# Reshaping a helical minibinder against an archaeal HEPN domain protein

Our starting design, an 82-residue minibinder, laid its first and third helices across a largely helical face of the target, a HEPN domain-containing protein from Archaea.

Target sequence: MAEQSQKNIEMAESFLKRAGHKLDEAKEHLKSSHYPESISASQECIELSIKAIFMLLQKEYPKKHEFKEEAFEAVLKKIPEKLKYLDFHKLYLYSKFWLSFYIVAKYGLEKIGVGPEKLFEKEEAELALKHADKCYYGASQLRNYMKHPW

Starting binder: NSEEEEAKEILEEIIKVAEEVAKAAKKYGDLKGNDKYKEFAKQVNELLEKARSTDSIEEKEEYIKEIFKIKLSFLFKVMNNE

In silico complex, binder last:
Amino acid sequence: MAEQSQKNIEMAESFLKRAGHKLDEAKEHLKSSHYPESISASQECIELSIKAIFMLLQKEYPKKHEFKEEAFEAVLKKIPEKLKYLDFHKLYLYSKFWLSFYIVAKYGLEKIGVGPEKLFEKEEAELALKHADKCYYGASQLRNYMKHPW
Amino acid sequence: NSEEEEAKEILEEIIKVAEEVAKAAKKYGDLKGNDKYKEFAKQVNELLEKARSTDSIEEKEEYIKEIFKIKLSFLFKVMNNE
């Protein structure tokens, strides 16, 4: 139990280290007016931050847990009371929105009329970075609390 | 034909993620008592039903365009202001 919990924290730390690097990349791309690249890096930061949150909230059980979509709500109910102000449900919603835009950008489906160039202007990049920063902060605070509760 | 099969797979993935967005938004709206999120989810789900009720790639694409417009508007006008 304690060994599995420590492994989960170590995996979450690995995700967060990568997320921090992607957040830095997103900031540099935004400064250089490389908006599609900034959005891509922001989306990666969001995904890694959400993975860290899920990893931190998993518990070791005798049987295999199910944490796909149907398990998400149960996992987020485990958020410590002192951290509920960070609104982790909303952070998850950010990840769903940016994932849906990323899929369109990845495939470049001009037929949809929402091509990469229409999604990759300054305002979109600023918003994606703002949401990535919030996801990263929330995941980092959860990691800190799980290591040293306050 | 191979391009049509690829297009159908991509459209299906886009539809599935849109369904997850709507589901997550509805649950969040229910949790917070926020009607804007619930109305957004209702709008998106109505278009998703239409998209799933046709085999026409062109019709699916038109419904998906409407869904993306609604998602983009909601993101900037509601979520960005919170």

Binder Leu75 and Met79 sat against a greasy patch around target Phe97, Tyr28 reached target Asp87, and salt bridges lined the edge. Every structure here was computed, and every outcome reflects a prediction about the interface, with no affinity measured. Each candidate mutated the binder and was compared with the current lead, initially the starting design.

## Glu13→Leu/Tyr28→Leu

Glu13 rested on target Ile103, while Tyr28 hydrogen-bonded to target Asp87 and lay against His89, Lys90 and Leu93. The predicted effect was strongly negative. Both leucines kept those neighbours except Asp87. Losing the tyrosine's hydroxyl and reach was a plausible cause, although the mutations came together.

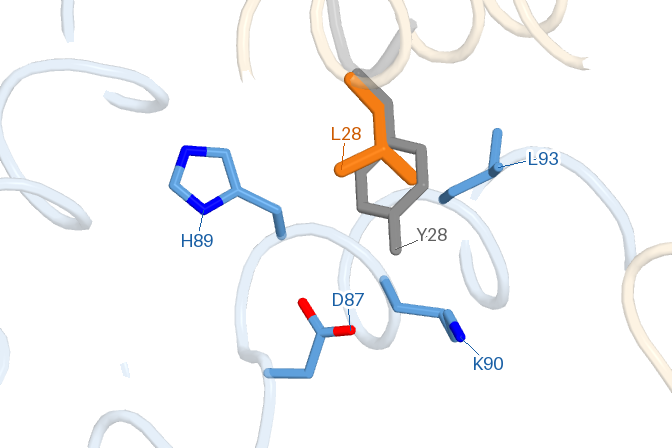
Tyr28→Leu beside target Asp87, His89, Lys90 and Leu93, with the old side chain gray, the new one orange and target residues blue. In every panel, a dashed line is a polar contact in that particular model; the text goes by what most predictions agree on, which may be fewer bonds.

## Tyr28→Asp/Leu31→Lys/Leu75→Gln

Alongside Tyr28, this candidate changed Leu31, which touched target His89, and Leu75, nestled among target Phe97, Trp98, Phe101 and Leu127. It ranked far lower, and its placement was too uncertain to read contacts. Aspartate near an acid, or glutamine in a greasy pocket, could each have been costly.

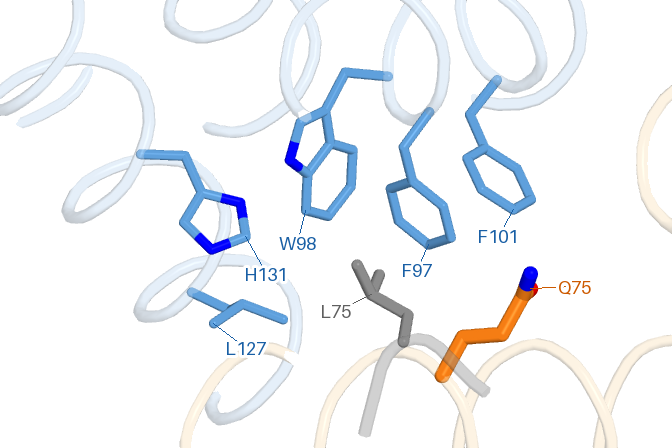
Leu75→Gln with target Phe97, Trp98, Phe101, Leu127 and His131.

## Phe68→Ile/Lys71→Met

Phe68 covered target Phe101, Val104 and Ile112. Lys71 lay across target Phe97 and Phe101, hydrogen-bonding to Ser100. This pair was predicted to bind better and became the current lead. Ile68 let go of Ile112, and Met71 kept both rings without the hydrogen bond. Removing a charge from this aromatic surface may have helped, though neither mutation was tested alone.

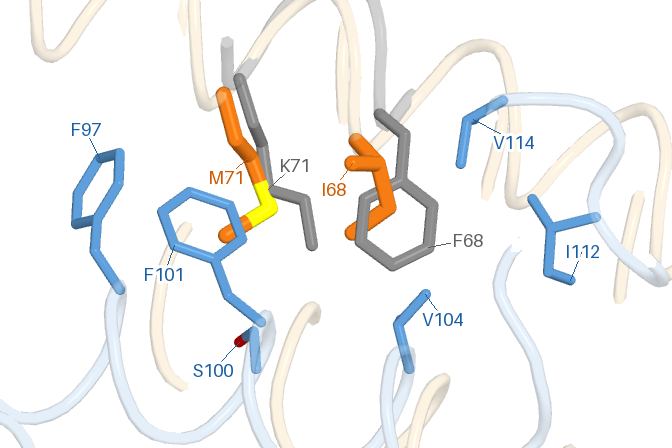
Phe68→Ile/Lys71→Met near target Phe97, Ser100, Phe101, Val104 and Ile112.

## Ala18→Arg/Leu31→Ile/Asn80→Lys

Ala18 grazed target Ser100, Leu31 now only brushed target His89, and Asn80 met target Leu127 and hydrogen-bonded to Lys130. The candidate fell far below the current lead, with no reliable binding arrangement. Lys80 might have repelled target Lys130, or Arg18 might have been hard to accommodate.

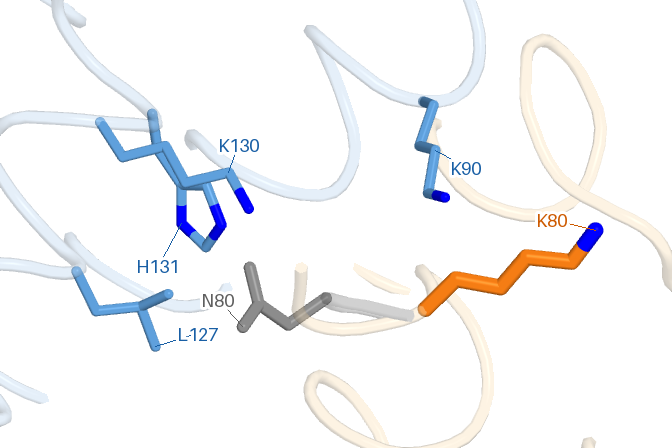
Asn80→Lys, overlaid on the earlier pose, near target Leu127, Lys130 and His131.

## Ile68→Val/Glu82→Phe

Ile68 touched target Phe101 and Val104, and Glu82, at the binder's tail, formed a salt bridge with target Lys90. The ranking hardly moved, so the current lead stayed. Valine kept both contacts, while Phe82 spread over target Asp87, Lys90, Leu91, Tyr94 and Lys134. The added surface may merely have offset the lost bridge.

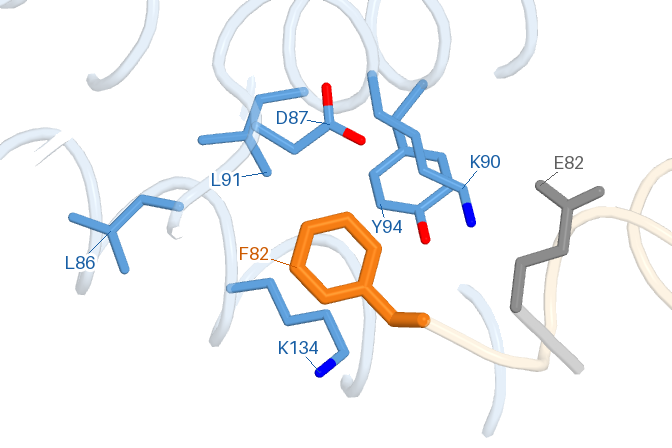
Glu82→Phe, with the old binder overlaid on the new pose, near target Lys90, Leu91 and Tyr94.

## Leu72→Lys/Met79→Leu

Leu72 leaned on target Phe101 and Leu119. Met79 contacted target Lys90, Leu93, Tyr94 and Phe97, with a backbone hydrogen bond to Lys90. The predicted effect was neutral, and neither mutation was kept. Leu79 held the same neighbours without that bond. Lys72 bridged to target Glu124, but binder Glu20 lost its bridge to target Lys96, perhaps evening things out.

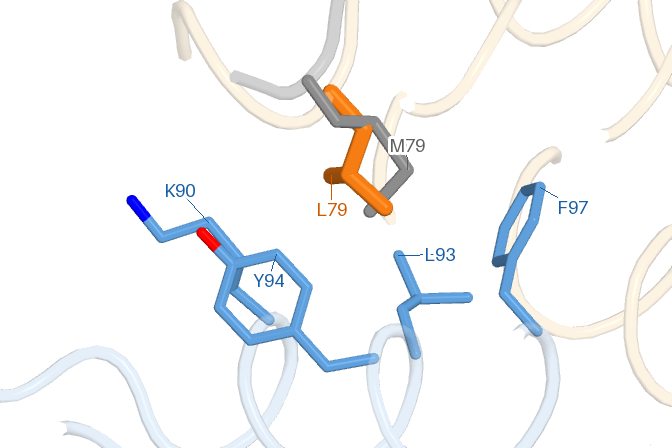
Met79→Leu among target Lys90, Leu93, Tyr94 and Phe97.

## Ile68→Glu/Met79→Arg

Here charges replaced Ile68, on target Phe101 and Val104, and Met79, on the patch around target Tyr94. This candidate ranked level with the current lead. Glu68 kept its neighbours and hydrogen-bonded to target Ser100, while Arg79 left the patch, making a backbone hydrogen bond with target Lys130. The contacts did not readily explain such tolerance.

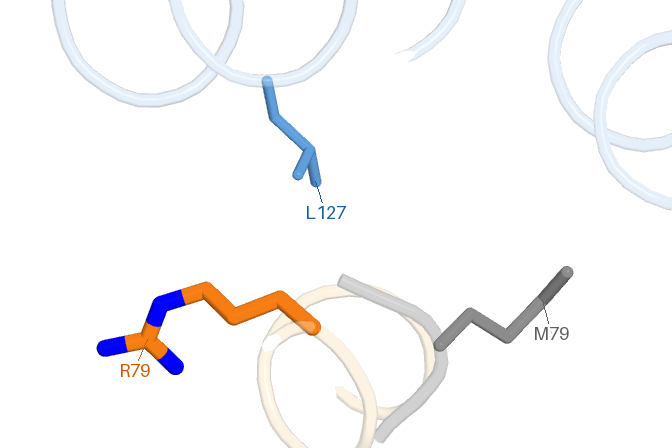
Met79→Arg near target Leu127, with the old binder overlaid on the new pose.

## Glu13→Lys/Phe76→Ala

Glu13 bordered target Ile103, and Phe76 lay over target Glu123, Glu124 and Leu127. Predicted binding was essentially unchanged. Lys13 still touched Ile103, whereas Ala76 only skimmed Leu127. The ring appeared dispensable, though a new bridge from binder Glu6 to target Lys111 may have compensated.

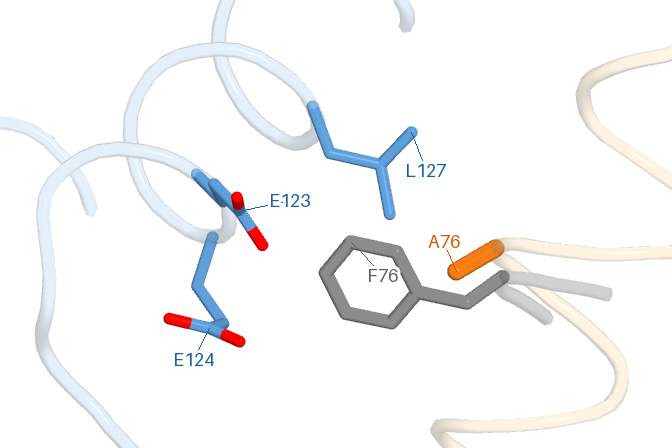
Phe76→Ala opposite target Glu123, Glu124 and Leu127.

## Ala7→Met/Lys32→Ser/Phe76→Tyr

In the current lead, Ala7 and Lys32 made only glancing contact with target Tyr107 and Asp87, respectively, and Phe76 covered the target's Glu123, Glu124 and Leu127. The trio was predicted to bind worse. Met7 reached target Lys111, Ser32 had no lasting partner, and Tyr76 hydrogen-bonded to Glu124. Helix 1 lost contacts with target Leu93, Ile103 and Tyr107, possibly outweighing the new bond.

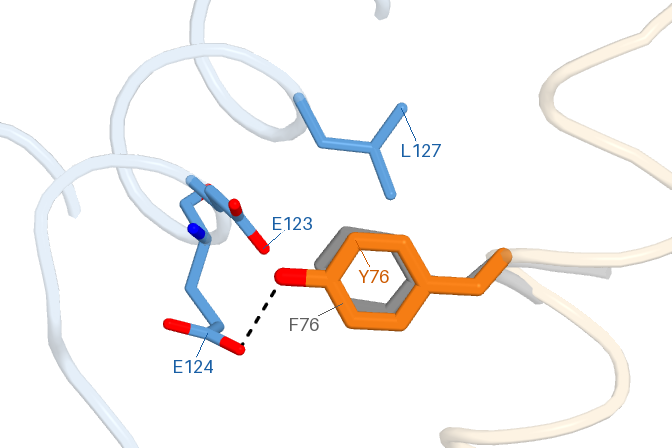
Phe76→Tyr beside target Glu123, Glu124 and Leu127.

## Glu13→Asp/Phe74→Gln

Glu13 sat against target Ile103, and Phe74 just reached target Phe97. The predicted effect was negligible. Asp13 drew back from Ile103 and Gln74 made no stable contact, suggesting that both positions were peripheral. Since position 13 had now accepted lysine and aspartate, Tyr28 looked the likelier source of the first candidate's drop.

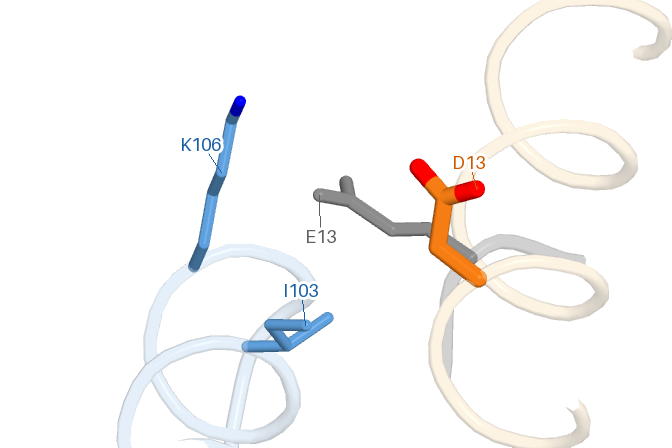
Glu13→Asp near target Ile103 and Lys106.

## Ala24→Glu/Lys65→Glu

Ala24 lightly touched target Tyr92 and Leu93, while Lys65 lay along the target loop at Ile112 and Gly113. The candidate ranked about the same. Glu65 shifted to target Val114. Glu24 met target Tyr92 and hydrogen-bonded to His89, but also approached the target's like-charged Glu69, which may have cancelled any gain.

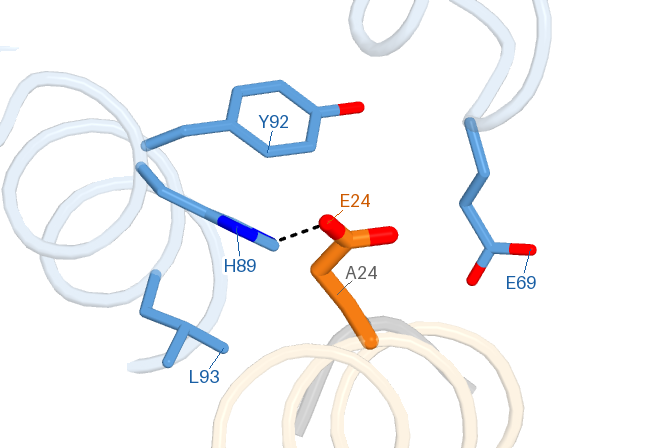
Ala24→Glu among target Glu69, His89, Tyr92 and Leu93.

## Phe40→Tyr/Glu61→Asp

Phe40, on helix 2, touched target Phe97. Glu61 contacted target Ile112 and hydrogen-bonded to Tyr107. Conservative as these mutations were, their predicted effect was negative. Tyr40 stayed on Phe97, but the shorter Asp61 lost Tyr107, and helix 1 shed contacts too. Lost reach, or a hydroxyl in greasy surroundings, could have been responsible.

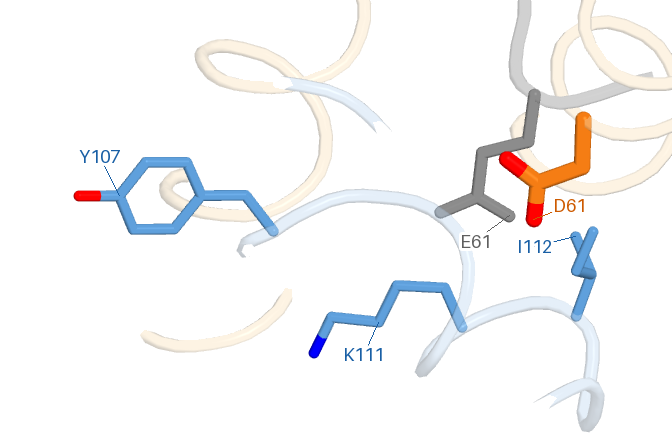
Glu61→Asp near target Tyr107, Lys111 and Ile112.

## Ala25→Glu/Ile64→Ser/Leu75→Met

All three original residues made hydrophobic contacts: Ala25 with target Leu93, Ile64 with target Ile112, and Leu75 with the pocket around target Trp98. This candidate was predicted to bind far worse and could not be placed reliably. A charge against Leu93, a weakened loop contact or an altered pocket fit might each have contributed.

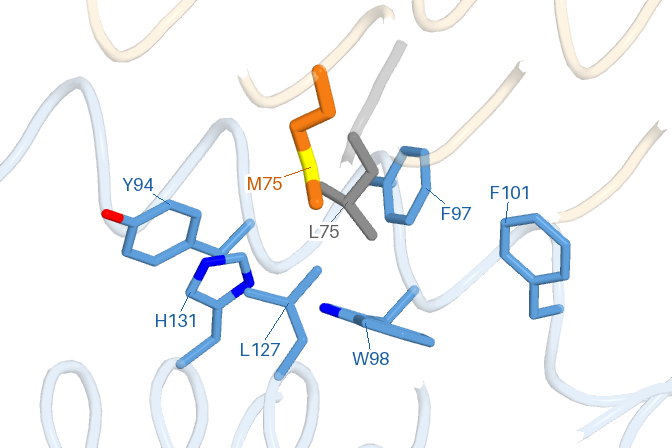
Leu75→Met with target Tyr94, Phe97, Trp98, Phe101, Leu127 and His131.

## Glu20→Val/Lys65→Asn/Asn80→Leu

Glu20 paired with target Lys96, Lys65 lined the target's Ile112 loop, and Asn80 hydrogen-bonded to target Lys130. The ranking dropped sharply. Val20 touched target Phe67 and Lys96, Asn65 disengaged, and Leu80 scarcely reached target Leu127 or Lys130. Glu20's bridge had vanished before without a net penalty, so suspicion fell more on the other two, especially Asn80, now replaced in two steep declines.

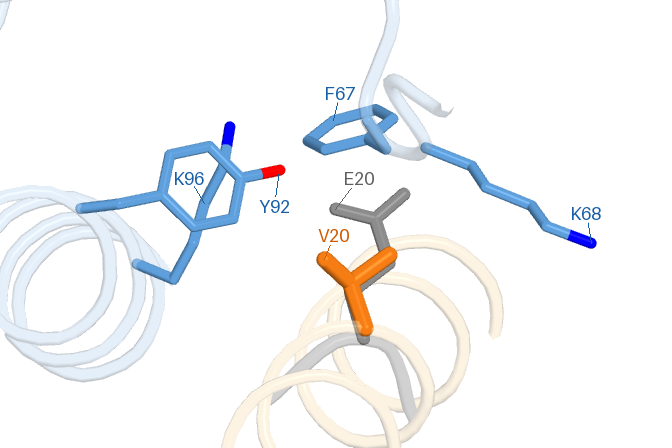
Glu20→Val near target Phe67, Lys68, Tyr92 and Lys96.

## Met71→Phe/Glu82→Lys

Met71 spanned target Phe97 and Phe101, and Glu82 bridged to target Lys90. No real predicted difference emerged, and the current lead stood. Phe71 kept both rings and added target Ser100, while Lys82 found no steady partner. Position 71 apparently accepted either hydrophobic residue, and the tail's bridge again seemed optional.

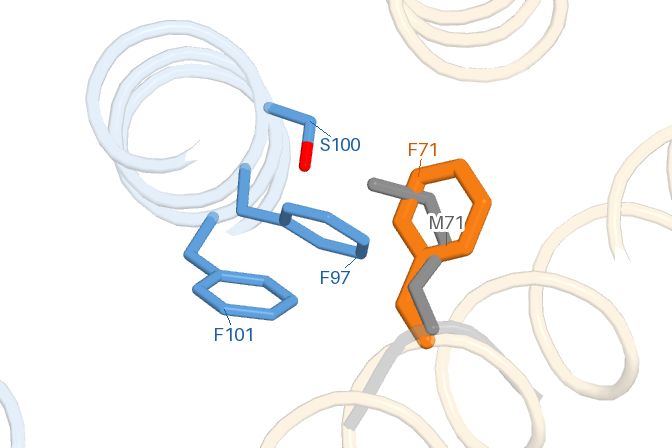
Met71→Phe against target Phe97, Ser100 and Phe101.

## Val17→Ser/Ala18→Met/Leu72→Lys

Val17 contacted target Leu99, Ser100 and Ile103, Ala18 grazed Ser100, and Leu72 rested on target Phe101 and Leu119. The candidate ranked higher and became the current lead. Ser17 hydrogen-bonded to Ser100, while Met18 only brushed Ser100 and Val104. Lys72 lay against target Phe120, bridged to Glu124 and hydrogen-bonded to Leu119's backbone. Binder Glu61 traded its Tyr107 bond for the target loop's backbone. Better polar pairing plausibly helped, but Lys72 had brought no gain alongside Leu79, so the credit belonged to the combination.

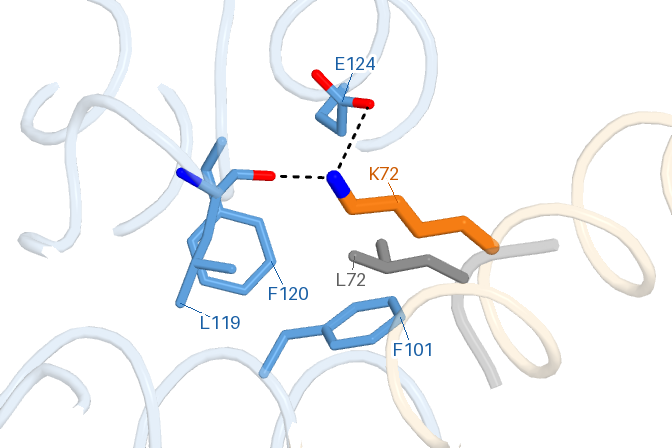
Leu72→Lys among target Phe101, Leu119, Phe120 and Glu124.

## What this target wants

That candidate was the best overall, carrying Val17→Ser/Ala18→Met/Phe68→Ile/Lys71→Met/Leu72→Lys. It ranked above the start, with a confidently predicted interface.

Final binder: NSEEEEAKEILEEIIKSMEEVAKAAKKYGDLKGNDKYKEFAKQVNELLEKARSTDSIEEKEEYIKEIIKIMKSFLFKVMNNE

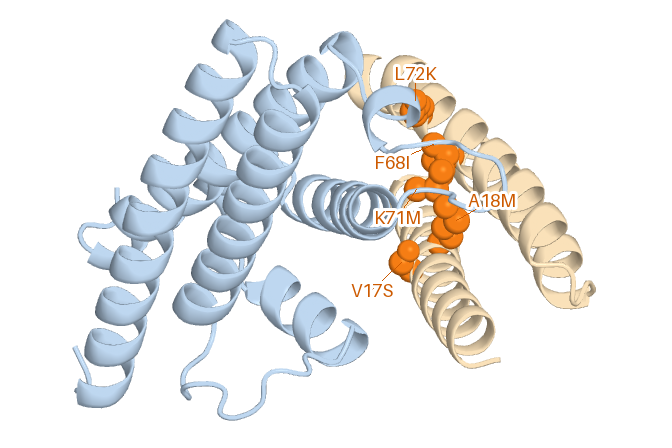
The final complex, with the target pale blue, the binder pale orange and side chains that differ from the start as orange spheres.

The predictions favored a hydrophobic centre: binder Leu75 in the pocket around target Trp98, methionine or phenylalanine at 71 over target Phe97 and Phe101, and small Ala25 against target Leu93. Around it, they favored well-matched polar groups: Tyr28 for target Asp87, Asn80 for Lys130, Ser17 for Ser100, Lys72 for Glu124, and a full-length Glu61 for the loop around Lys111. Binder positions 13, 68, 74, 79 and 82 tolerated quite different side chains.

The changes to avoid were replacements of Tyr28, Leu75 or Asn80, and possibly Leu31, which always accompanied large predicted losses, as did a charge at 18 or 25. Because mutations always came in groups, these assignments remained inferences. Extra contact alone earned little, and the predictions favored keeping these anchors while matching each neighbouring side chain to the chemistry opposite it.